# An antibody against a bacterial single-stranded DNA-binding protein

A phenylalanine sits on a helix of this bacterial single-stranded DNA-binding protein, offering a greasy ring right beside a charged glutamate. What should an antibody Fv bring to such a mixed surface?

Target: MSQYSINRVVLVGRLTQDPELRALPSGTSVCAMRIACNSRQRDADGTYSERPNYFDVSSFGAAGENVAEFMRKGSRVAIDGRLEWREWEAEQKKRQAVSIVADSVMFLDSPGERRAEEGGELAGVGAGGADDGLDF

Starting antibody: VH: EVKLVESGEGLVKPGGSLKLSCAASGFTVSKHIMSWVRQTPEKRLDWVAYIAISSDPSYYADTVKGRFTISRDNARNTLYLQMSSLKSEDTAMYYCTRSTIKSSGSVMDVWGTGTTVTVSS VL: DIVMTQSQKFMSTSVGDRVSVTCKASQNIGNYLAWYQQKSGQSPKVVIYSASSRYSGVPDRFTGSGSGTDFTLTISNVQSEDLAEYFCHQSKRFPRTFGGGTKLEIK

Predicted structure:
């Protein structure tokens, strides 16, 4: 059955705050990201508006440490990860949550390059847009 | 004991090349962000290059981008800086560093003893 | 680039004094600041990280304070072994940048 399951999350967006690095009791690093990934929605009058989405994503180990070192609020990021579901009991009620765990994190902004045309790289950084996000 | 020792010092002419080595002991290079920092004759400290915990990505100061390459050899536990197209302004004491990542930033908590690069005609 | 300014190039002190070294960032860097000590003929060593946390083995007479753009390294009861050059360093944004240094000397 597991070979027929698909569990993938792909996001491209920007960090809403600086990443938060912490250590688990095991000593493993965990980096928490909050990623803005807005969607377009059609309003009742037929015009479009932008709806904000904020996703909490965790990255573990070396990948998480790299995120904590090289990314900041406004950094443009792509993640390829999975959903994880958990439940627990609190106050005699079952609670559940779904979280996103990154398997890969791509840094779409080069720290030394603010403009894509200057670097010619894969990151897809447009002139001014992504670089403006790095200057908070 | 945690230790970094640079080697490869040299006197080179403008346009020349030099490769610096940094041997690490007491810790595993591949598990840390490593960097090169230089100190000019005027005692100003400039970062040169960083290498992520994985070998990709690497980051460079604008003044050295395209001319310098940071790399590491995990089997030898050694960090390298390949320098090409050297200019007089590259004259400095070069340090390799190990970084430890804290919740708000990083700290270069291990520094080597330094190795001198002199570029003059 | 974030410019880190240490306006005092030299500061004179005596053993037992209290001295403060200042550092100003051209942009808000939160507490992404470290202080390094460099004694003559030696490589730099970290003293303070995250603006106010002492690195392991650093005497408690060293205190760091400030956040945002204005930072201070204070050394109380200065000892002869504290005479060195002190550099601030920001790790908020690339390129990482150092202050120009403040040399602490006896006058």
């Amino acid at each position: 059955m597991s070979q027929y399951s698909i569990n993938r999350v792909v996001l491209v967006g920007r960090l809403t705050q600086d990443p938060e690095l912490r250590a688990l009791p095991s000593g493993t690093s965990v980096c928490a990201m909050r990623i803005a990934c807005n969607s377009r929605q059609r309003d009742a009058d037929g015009t479009y508006s932008e709806r904000p989405n904020y996703f909490d994503v965790s990255s573990f180990g070396a990948a998480g440490e790299n995120v904590a070192e090289f990314m900041r609020k406004g950094s443009r990021v792509a993640i390829d990860g999975r959903l994880e579901w958990r439940e627990w009991e609190a106050e005699q009620k079952k609670r559940q949550a779904v979280s996103i765990v990154a398997d890969s994190v791509m840094f779409l902004d080069s720290p030394g390059e603010r403009r894509a045309e200057e670097g010619g790289e894969l990151a897809g950084v447009g002139a001014g847009g992504a670089d403006d996000g790095l200057d908070f | 004991e945690v230790k970094l020792v640079e080697s490869g010092e040299g006197l080179v002419k403008p346009g020349g090349s030099l490769k610096l080595s940094c041997a690490a002991s007491g810790f595993t290079v591949s598990k840390h962000i490593m960097s090169w920092v230089r100190q000019t004759p005027e005692k100003r400290l400039d970062w040169v290059a960083y290498i992520a915990i994985s070998s990709d990505p690497s980051y460079y100061a604008d003044t050295v981008k395209g001319r310098f390459t940071i790399s590491r050899d995990n089997a030898r536990n050694t960090l390298y800086l390949q320098m090409s197209s050297l200019k007089s302004e590259d004259t400095a004491m070069y340090y390799c560093t190990r970084s430890t990542i804290k919740s708000s930033g990083s700290v270069m908590d291990v520094w080597g003893t330094g190795t001198t690069v002199t570029v003059s005609s | 680039d974030i410019v880190m300014t240490q306006s005092q190039k030299f500061m004179s002190t005596s053993v037992g004094d209290r001295v403060s070294v200042t550092c100003k960032a051209s942009q808000n860097i939160g507490n992404y600041l470290a202080w390094y000590q460099q004694k003559s003929g030696q490589s730099p060593k970290v003293v303070i990280y995250s603006a106010s946390s002492r690195y392991s083995g650093v005497p408690d007479r060293f205190t760091g304070s400030g956040s945002g753009t204005d930072f201070t390294l204070t050394i109380s009861n200065v000892q002869s072994e504290d005479l060195a050059e002190y550099f601030c360093h920001q790790s908020k944004r690339f390129p990482r940048t150092f202050g120009g240094g403040t040399k602490l000397e006896i006058k």

Every structure here is computed, and so is every verdict on whether a swap helps, harms or preserves binding; nothing is measured. Numbering runs sequentially along each chain. Antibody residues carry VH or VL, and unlabelled residues are the target's.

The ring is Phe70 and its neighbour is Glu69. Initially, VH covers their helix, while VL reaches the same pair and the loop residues Asp18 and Arg72. Each design is compared with the parent sequence, the best one so far.

## The helix and the Arg72 rim

Q: What happens with VH I53R, VH I101L and VL K92N together?

A: The design underperforms badly in silico. In the parent sequence, VH Ile53 lies along the helix, VH Ile101 nestles against Leu21, Glu65, Ala68 and Glu69, and VL Lys92 forms a salt bridge with Asp18. Asparagine cannot keep that bridge, but no reliable complex is predicted, so the blame cannot be assigned.

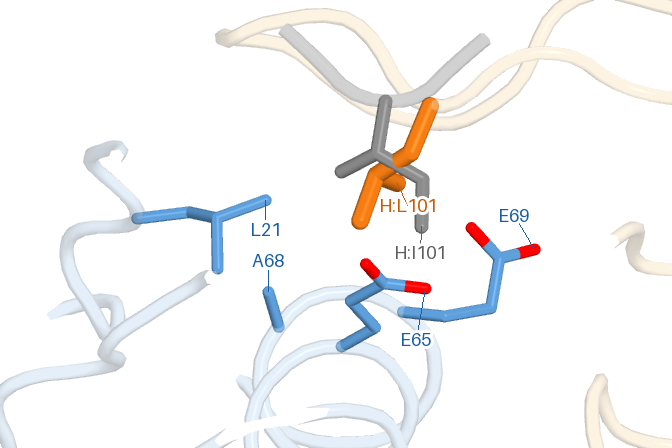
VH I101L near Leu21, Glu65, Ala68 and Glu69, with the old side chain gray, the new one orange and target residues blue. In every panel, a dashed line is a polar contact in that particular model; the text counts only contacts that most of the models share.

Q: What about VH S54T with VH G105N?

A: This pair also underperforms by a wide margin, with no dependable docking. VH Ser54 has no lasting target contact and VH Gly105 only grazes Arg72, so contacts do not explain it. Losing glycine's flexibility might disturb CDR-H3.

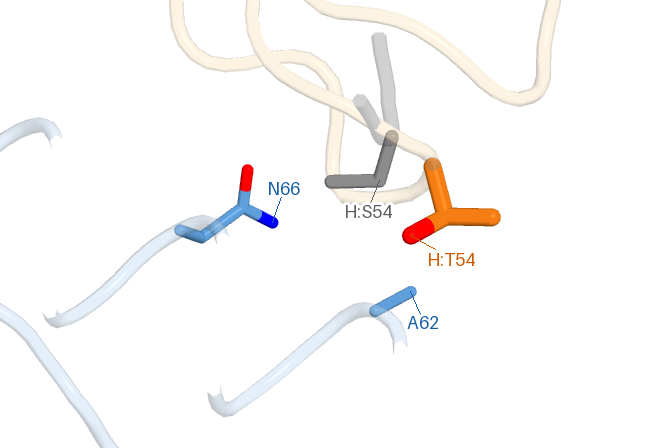
VH S54T, shown with Ala62 and Asn66.

Q: How does VL R93Y fare alone?

A: It matches the parent sequence in silico. The arginine only brushes Arg72 and Lys73. Tyrosine rests against Arg72, as VL Lys92 now does, but VL Tyr32 loses its hydrogen bond to Asp18. These changes may cancel, and the swap is not kept.

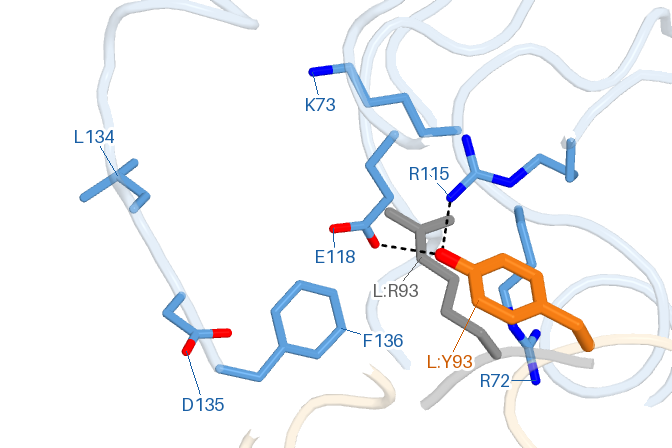
VL R93Y, with Arg72 and Lys73 among the target residues drawn.

Q: And VH I53R paired with VL K92Y?

A: The computed result is again a draw, leaving the parent sequence unchanged. VH Arg53 gains a salt bridge to Glu65 but gives up isoleucine's backbone hydrogen bond to Asn66. VL Tyr92 trades the Asp18 salt bridge for a hydrogen bond and leans on Asp18 and Arg72, while VL Tyr32 lets go of Asp18. VH Arg53 is thus tolerable in this company.

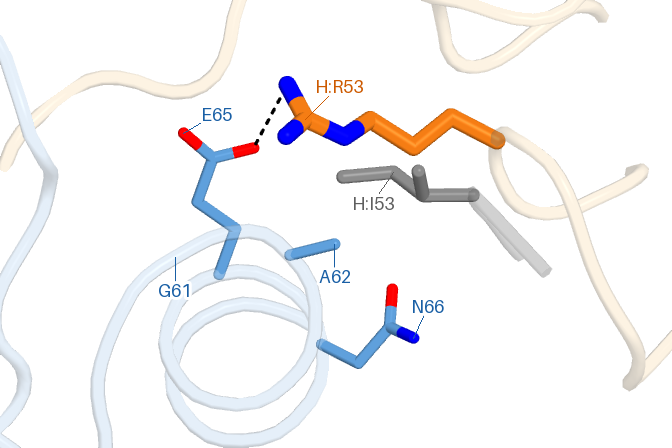
VH I53R beside Ala62, Glu65 and Asn66.

## Around Glu69 and Phe70

Q: What comes of VH S54F plus VL R96Y?

A: The design underperforms severely in silico. VL Arg96 holds Glu69 through a salt bridge and a hydrogen bond to its backbone, though it lies near the like-charged Arg72. A bulky ring may fit poorly there, but no trustworthy complex emerges, and VH Phe54 could also be responsible.

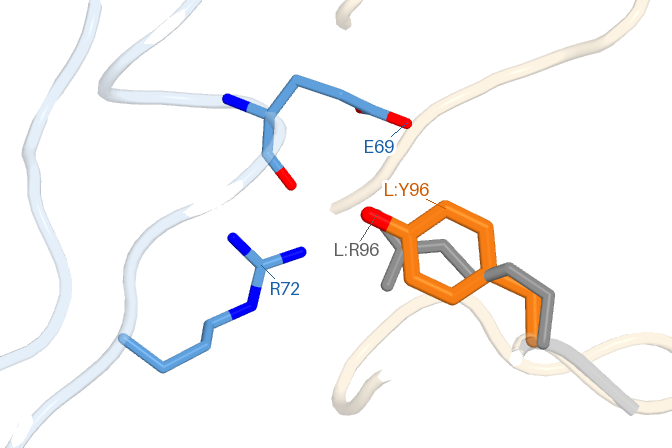
VL R96Y near Glu69 and Arg72, with the variant laid onto the earlier design's pose.

Q: Where do VH Y50K and VL R93L take us?

A: They outperform the parent sequence by a large margin in silico, and both carry forward. VH Tyr50 simply lies against Phe70. Lysine keeps that contact, presumably through its hydrocarbon stem, and adds packing and a salt bridge with Glu69. VL Leu93 hardly reaches Arg72, but removes a positive charge from a positive neighbourhood. The VL Tyr32 bond to Asp18 is lost. The new bridge is an appealing explanation, though neither swap is tested alone.

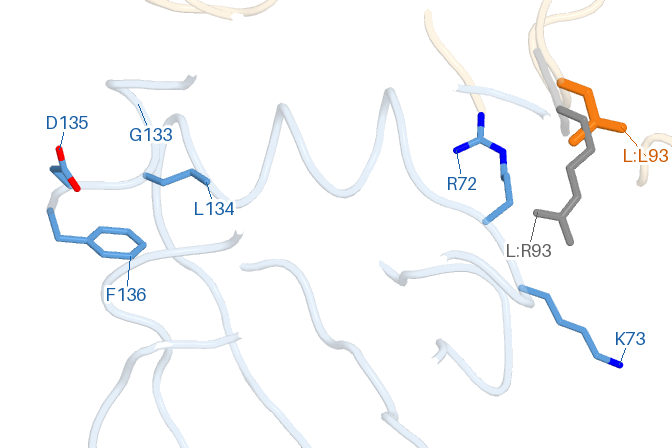
VL R93L, with Arg72 and Lys73 among the target residues drawn.

Q: What does VH A52L do?

A: It underperforms in silico. Alanine sits against Phe70, whereas leucine meets Asn66 and Glu69 instead. The antibody repositions, and VH Ile33 and VH Lys50 both lose Phe70. The larger side chain seems to pry the antibody off the ring.

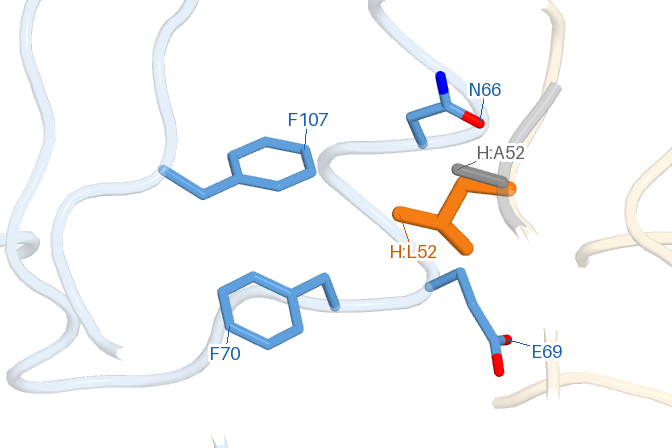
VH A52L among Asn66, Glu69, Phe70 and Phe107.

Q: How about VH S55D with VL F94E?

A: In silico, this design heavily underperforms. VH position 55 makes no regular target contact either way. VL Phe94, however, lies against Phe70 and Pro111, and glutamate abandons both, merely skimming Glu69 and Arg72. The complex rearranges, bringing VH Ile101 against Glu65. Replacing nonpolar packing with a charge is the likelier cost, although the swaps are not separated.

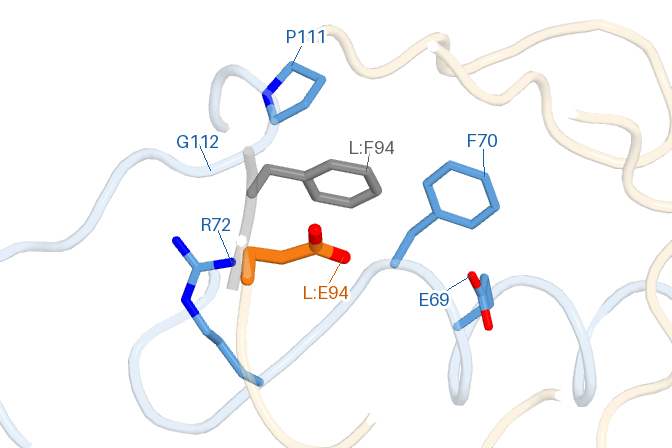
VL F94E, shown with Glu69, Phe70, Arg72 and Pro111.

Q: What is the effect of VH P57F?

A: It outperforms the parent sequence in silico and takes its place. Proline has no consistent contact here. As the antibody resettles, phenylalanine reaches Phe70, the strand residue Phe107 and Ala123. This single swap suggests that covering more of the aromatic patch pays.

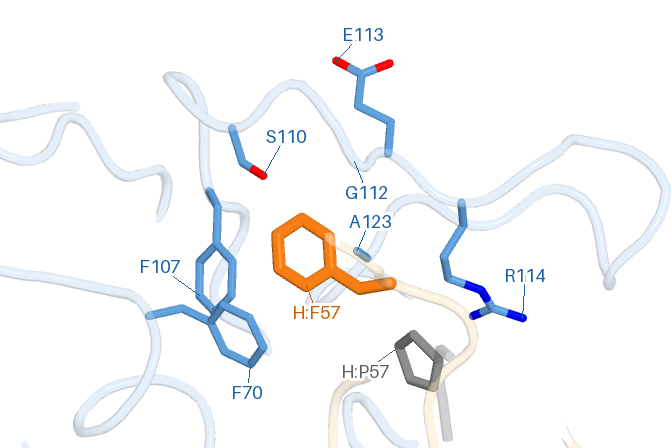
VH P57F, with target residues including Phe70, Phe107 and Ala123.

Q: And VH A52M?

A: It underperforms drastically in silico, and no credible binding mode is found. Methionine is flexible, but much longer than the alanine that touches Phe70. Together with the leucine result, this suggests there is little room here.

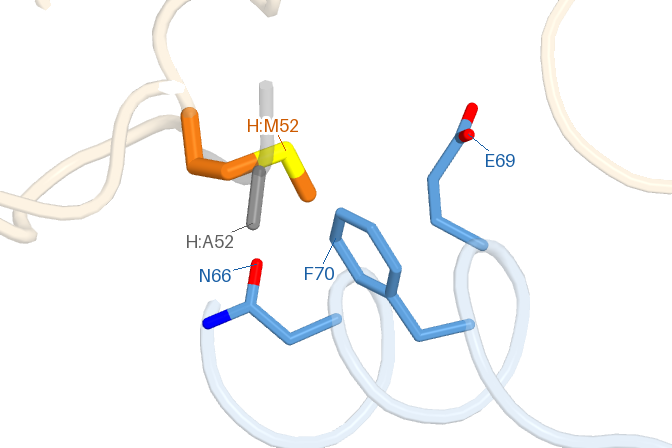
VH A52M near Asn66, Glu69 and Phe70.

## The CDR-H2 edge near Ala62

Q: What follows from VH S54M with VH S58T?

A: The pair underperforms in silico. Neither position holds the target before or after, though the antibody sits differently. The contacts offer no explanation.

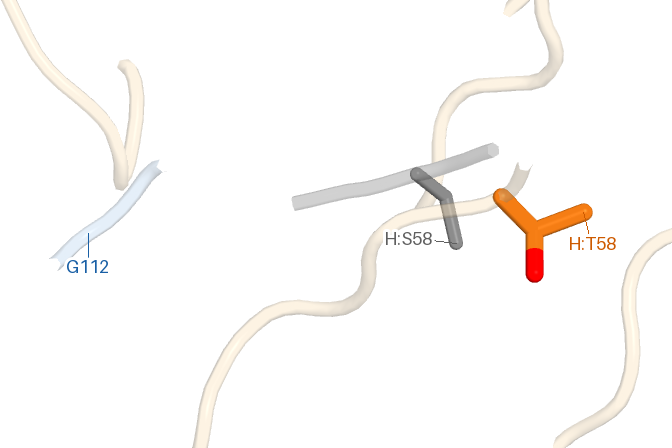
VH S58T, shown with Gly112.

Q: How does VH S54D compare?

A: It runs level with the parent sequence in silico and is not adopted. The antibody moves, and aspartate just brushes Ala62, whose methyl group offers a charge nothing to pair with.

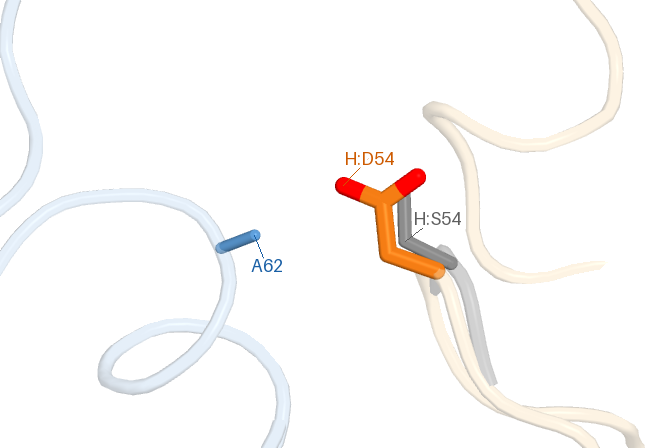
VH S54D near Ala62, with the old binder laid onto the new pose.

Q: And its neutral counterpart, VH S54N?

A: Another tie in silico, so serine stays. Asparagine likewise grazes Ala62 in an altered docking. Charged or neutral, a small polar residue appears to make little difference here.

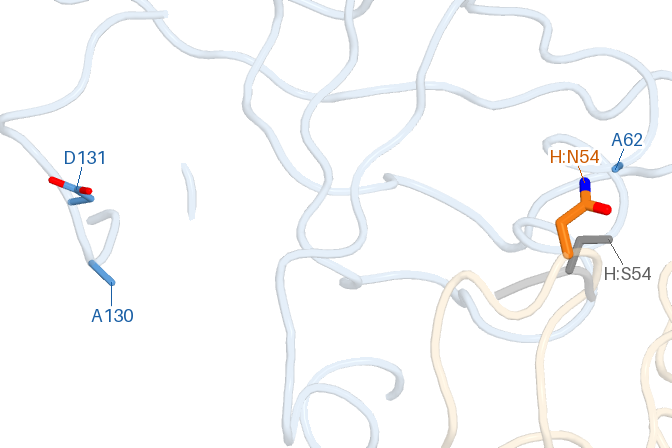
VH S54N, shown with Ala62, Ala130 and Asp131.

## The charged face: Asp18, Arg72 and Glu69

Q: What if VL Y32D, VL K92E and VL L93Y come together?

A: The design underperforms sharply in silico. VL Glu92 gains a salt bridge with Arg72 and keeps the backbone hydrogen bond, but now confronts Asp18 with a like charge. VL positions 32 and 93 both lose their packing against Arg72, and the complex shifts, with VH Phe57 reaching Phe136. Repulsion and lost packing plausibly outweigh the new bridge, though no swap is isolated.

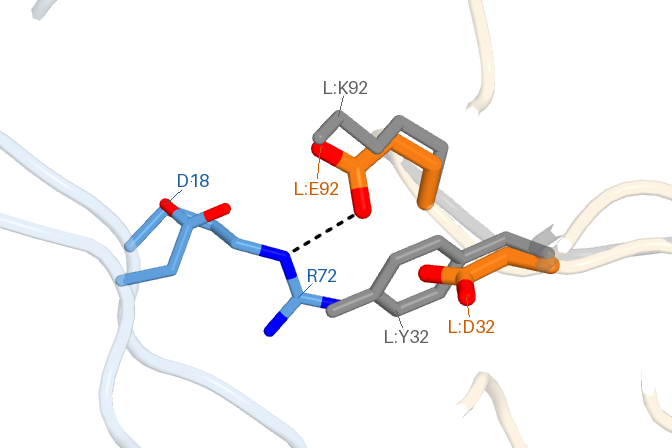
VL K92E and VL Y32D near Asp18 and Arg72, with the old binder laid onto the new pose.

Q: What do VH I53A, VH K102H and VL R96Q do together?

A: This design outperforms in silico and becomes the parent sequence. VH Ala53 sheds isoleucine's packing along the helix yet keeps the backbone hydrogen bond to Asn66. VH His102, like the lysine, scarcely meets Leu21. VL Gln96 gives up arginine's salt bridge and its bond to the Glu69 backbone, but still hydrogen-bonds to Glu69, without a positive charge beside Arg72.

In the adjusted complex, VH Phe57 gains Pro111 and VH Ile101 gains Glu65, while VL Tyr32 leaves Arg72 and VL Lys92 draws close to that like charge. With VH Lys50 already pairing with Glu69, a neutral partner may suffice, but the credit belongs to the trio.

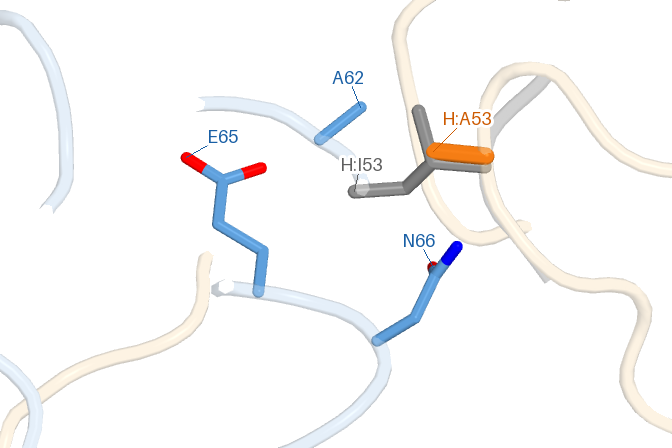
VH I53A beside Ala62, Glu65 and Asn66.

Q: What does VL Q96P do?

A: It underperforms in silico and is set aside. Proline cannot donate a hydrogen bond, and the position loses its hold on Glu69. That bond probably matters, though proline may also constrain the loop.

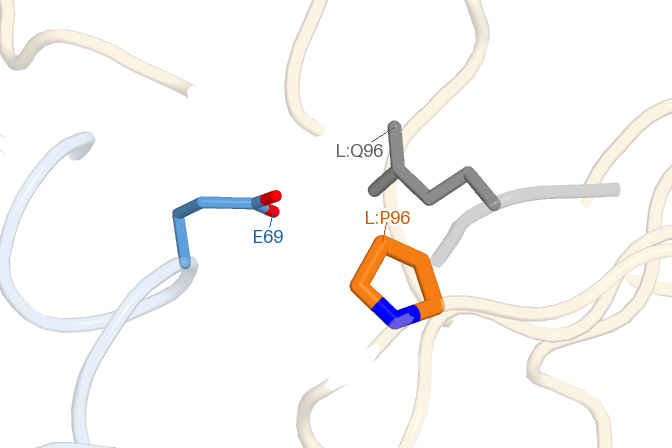
VL Q96P, shown with Glu69.

## The whole interface

The best design carries VH Y50K, I53A, P57F and K102H, with VL R93L and R96Q. It far outperforms the starting antibody in silico, and its interface is predicted with confidence.

Final antibody: VH: EVKLVESGEGLVKPGGSLKLSCAASGFTVSKHIMSWVRQTPEKRLDWVAKIAASSDFSYYADTVKGRFTISRDNARNTLYLQMSSLKSEDTAMYYCTRSTIHSSGSVMDVWGTGTTVTVSS VL: DIVMTQSQKFMSTSVGDRVSVTCKASQNIGNYLAWYQQKSGQSPKVVIYSASSRYSGVPDRFTGSGSGTDFTLTISNVQSEDLAEYFCHQSKLFPQTFGGGTKLEIK

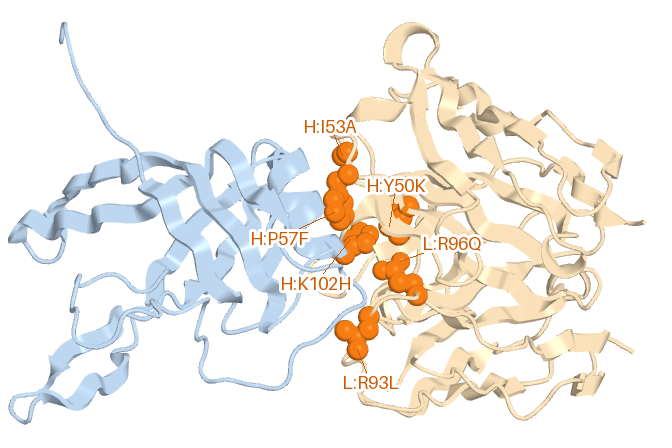
The whole final complex, with the target pale blue, the antibody pale orange and side chains that differ from the start as orange spheres.

So what does this target want? The predictions favor an interface centred on Glu69 and Phe70. Around Glu69, they favor a long positive side chain at VH 50 and hydrogen-bonding partners, as in VH Ser106 and VL Gln96. Around Phe70, Phe107 and Pro111, they favor aromatic rings at VH 57 and VL 94, with a small residue at VH 52.

The favored design also retains nonpolar VH Ile101 against Leu21 and the helix, VH Tyr59 along the Pro111 loop, and VL Lys92 opposite Asp18. Backbone hydrogen bonds link VH 53 to Asn66, and VL 91 and 92 to Arg72.

The predictions argue against bulk at VH 52 and proline at VL 96. Less certainly, since these swaps come with others, they argue against acidic residues at VL 32, 92 and 94.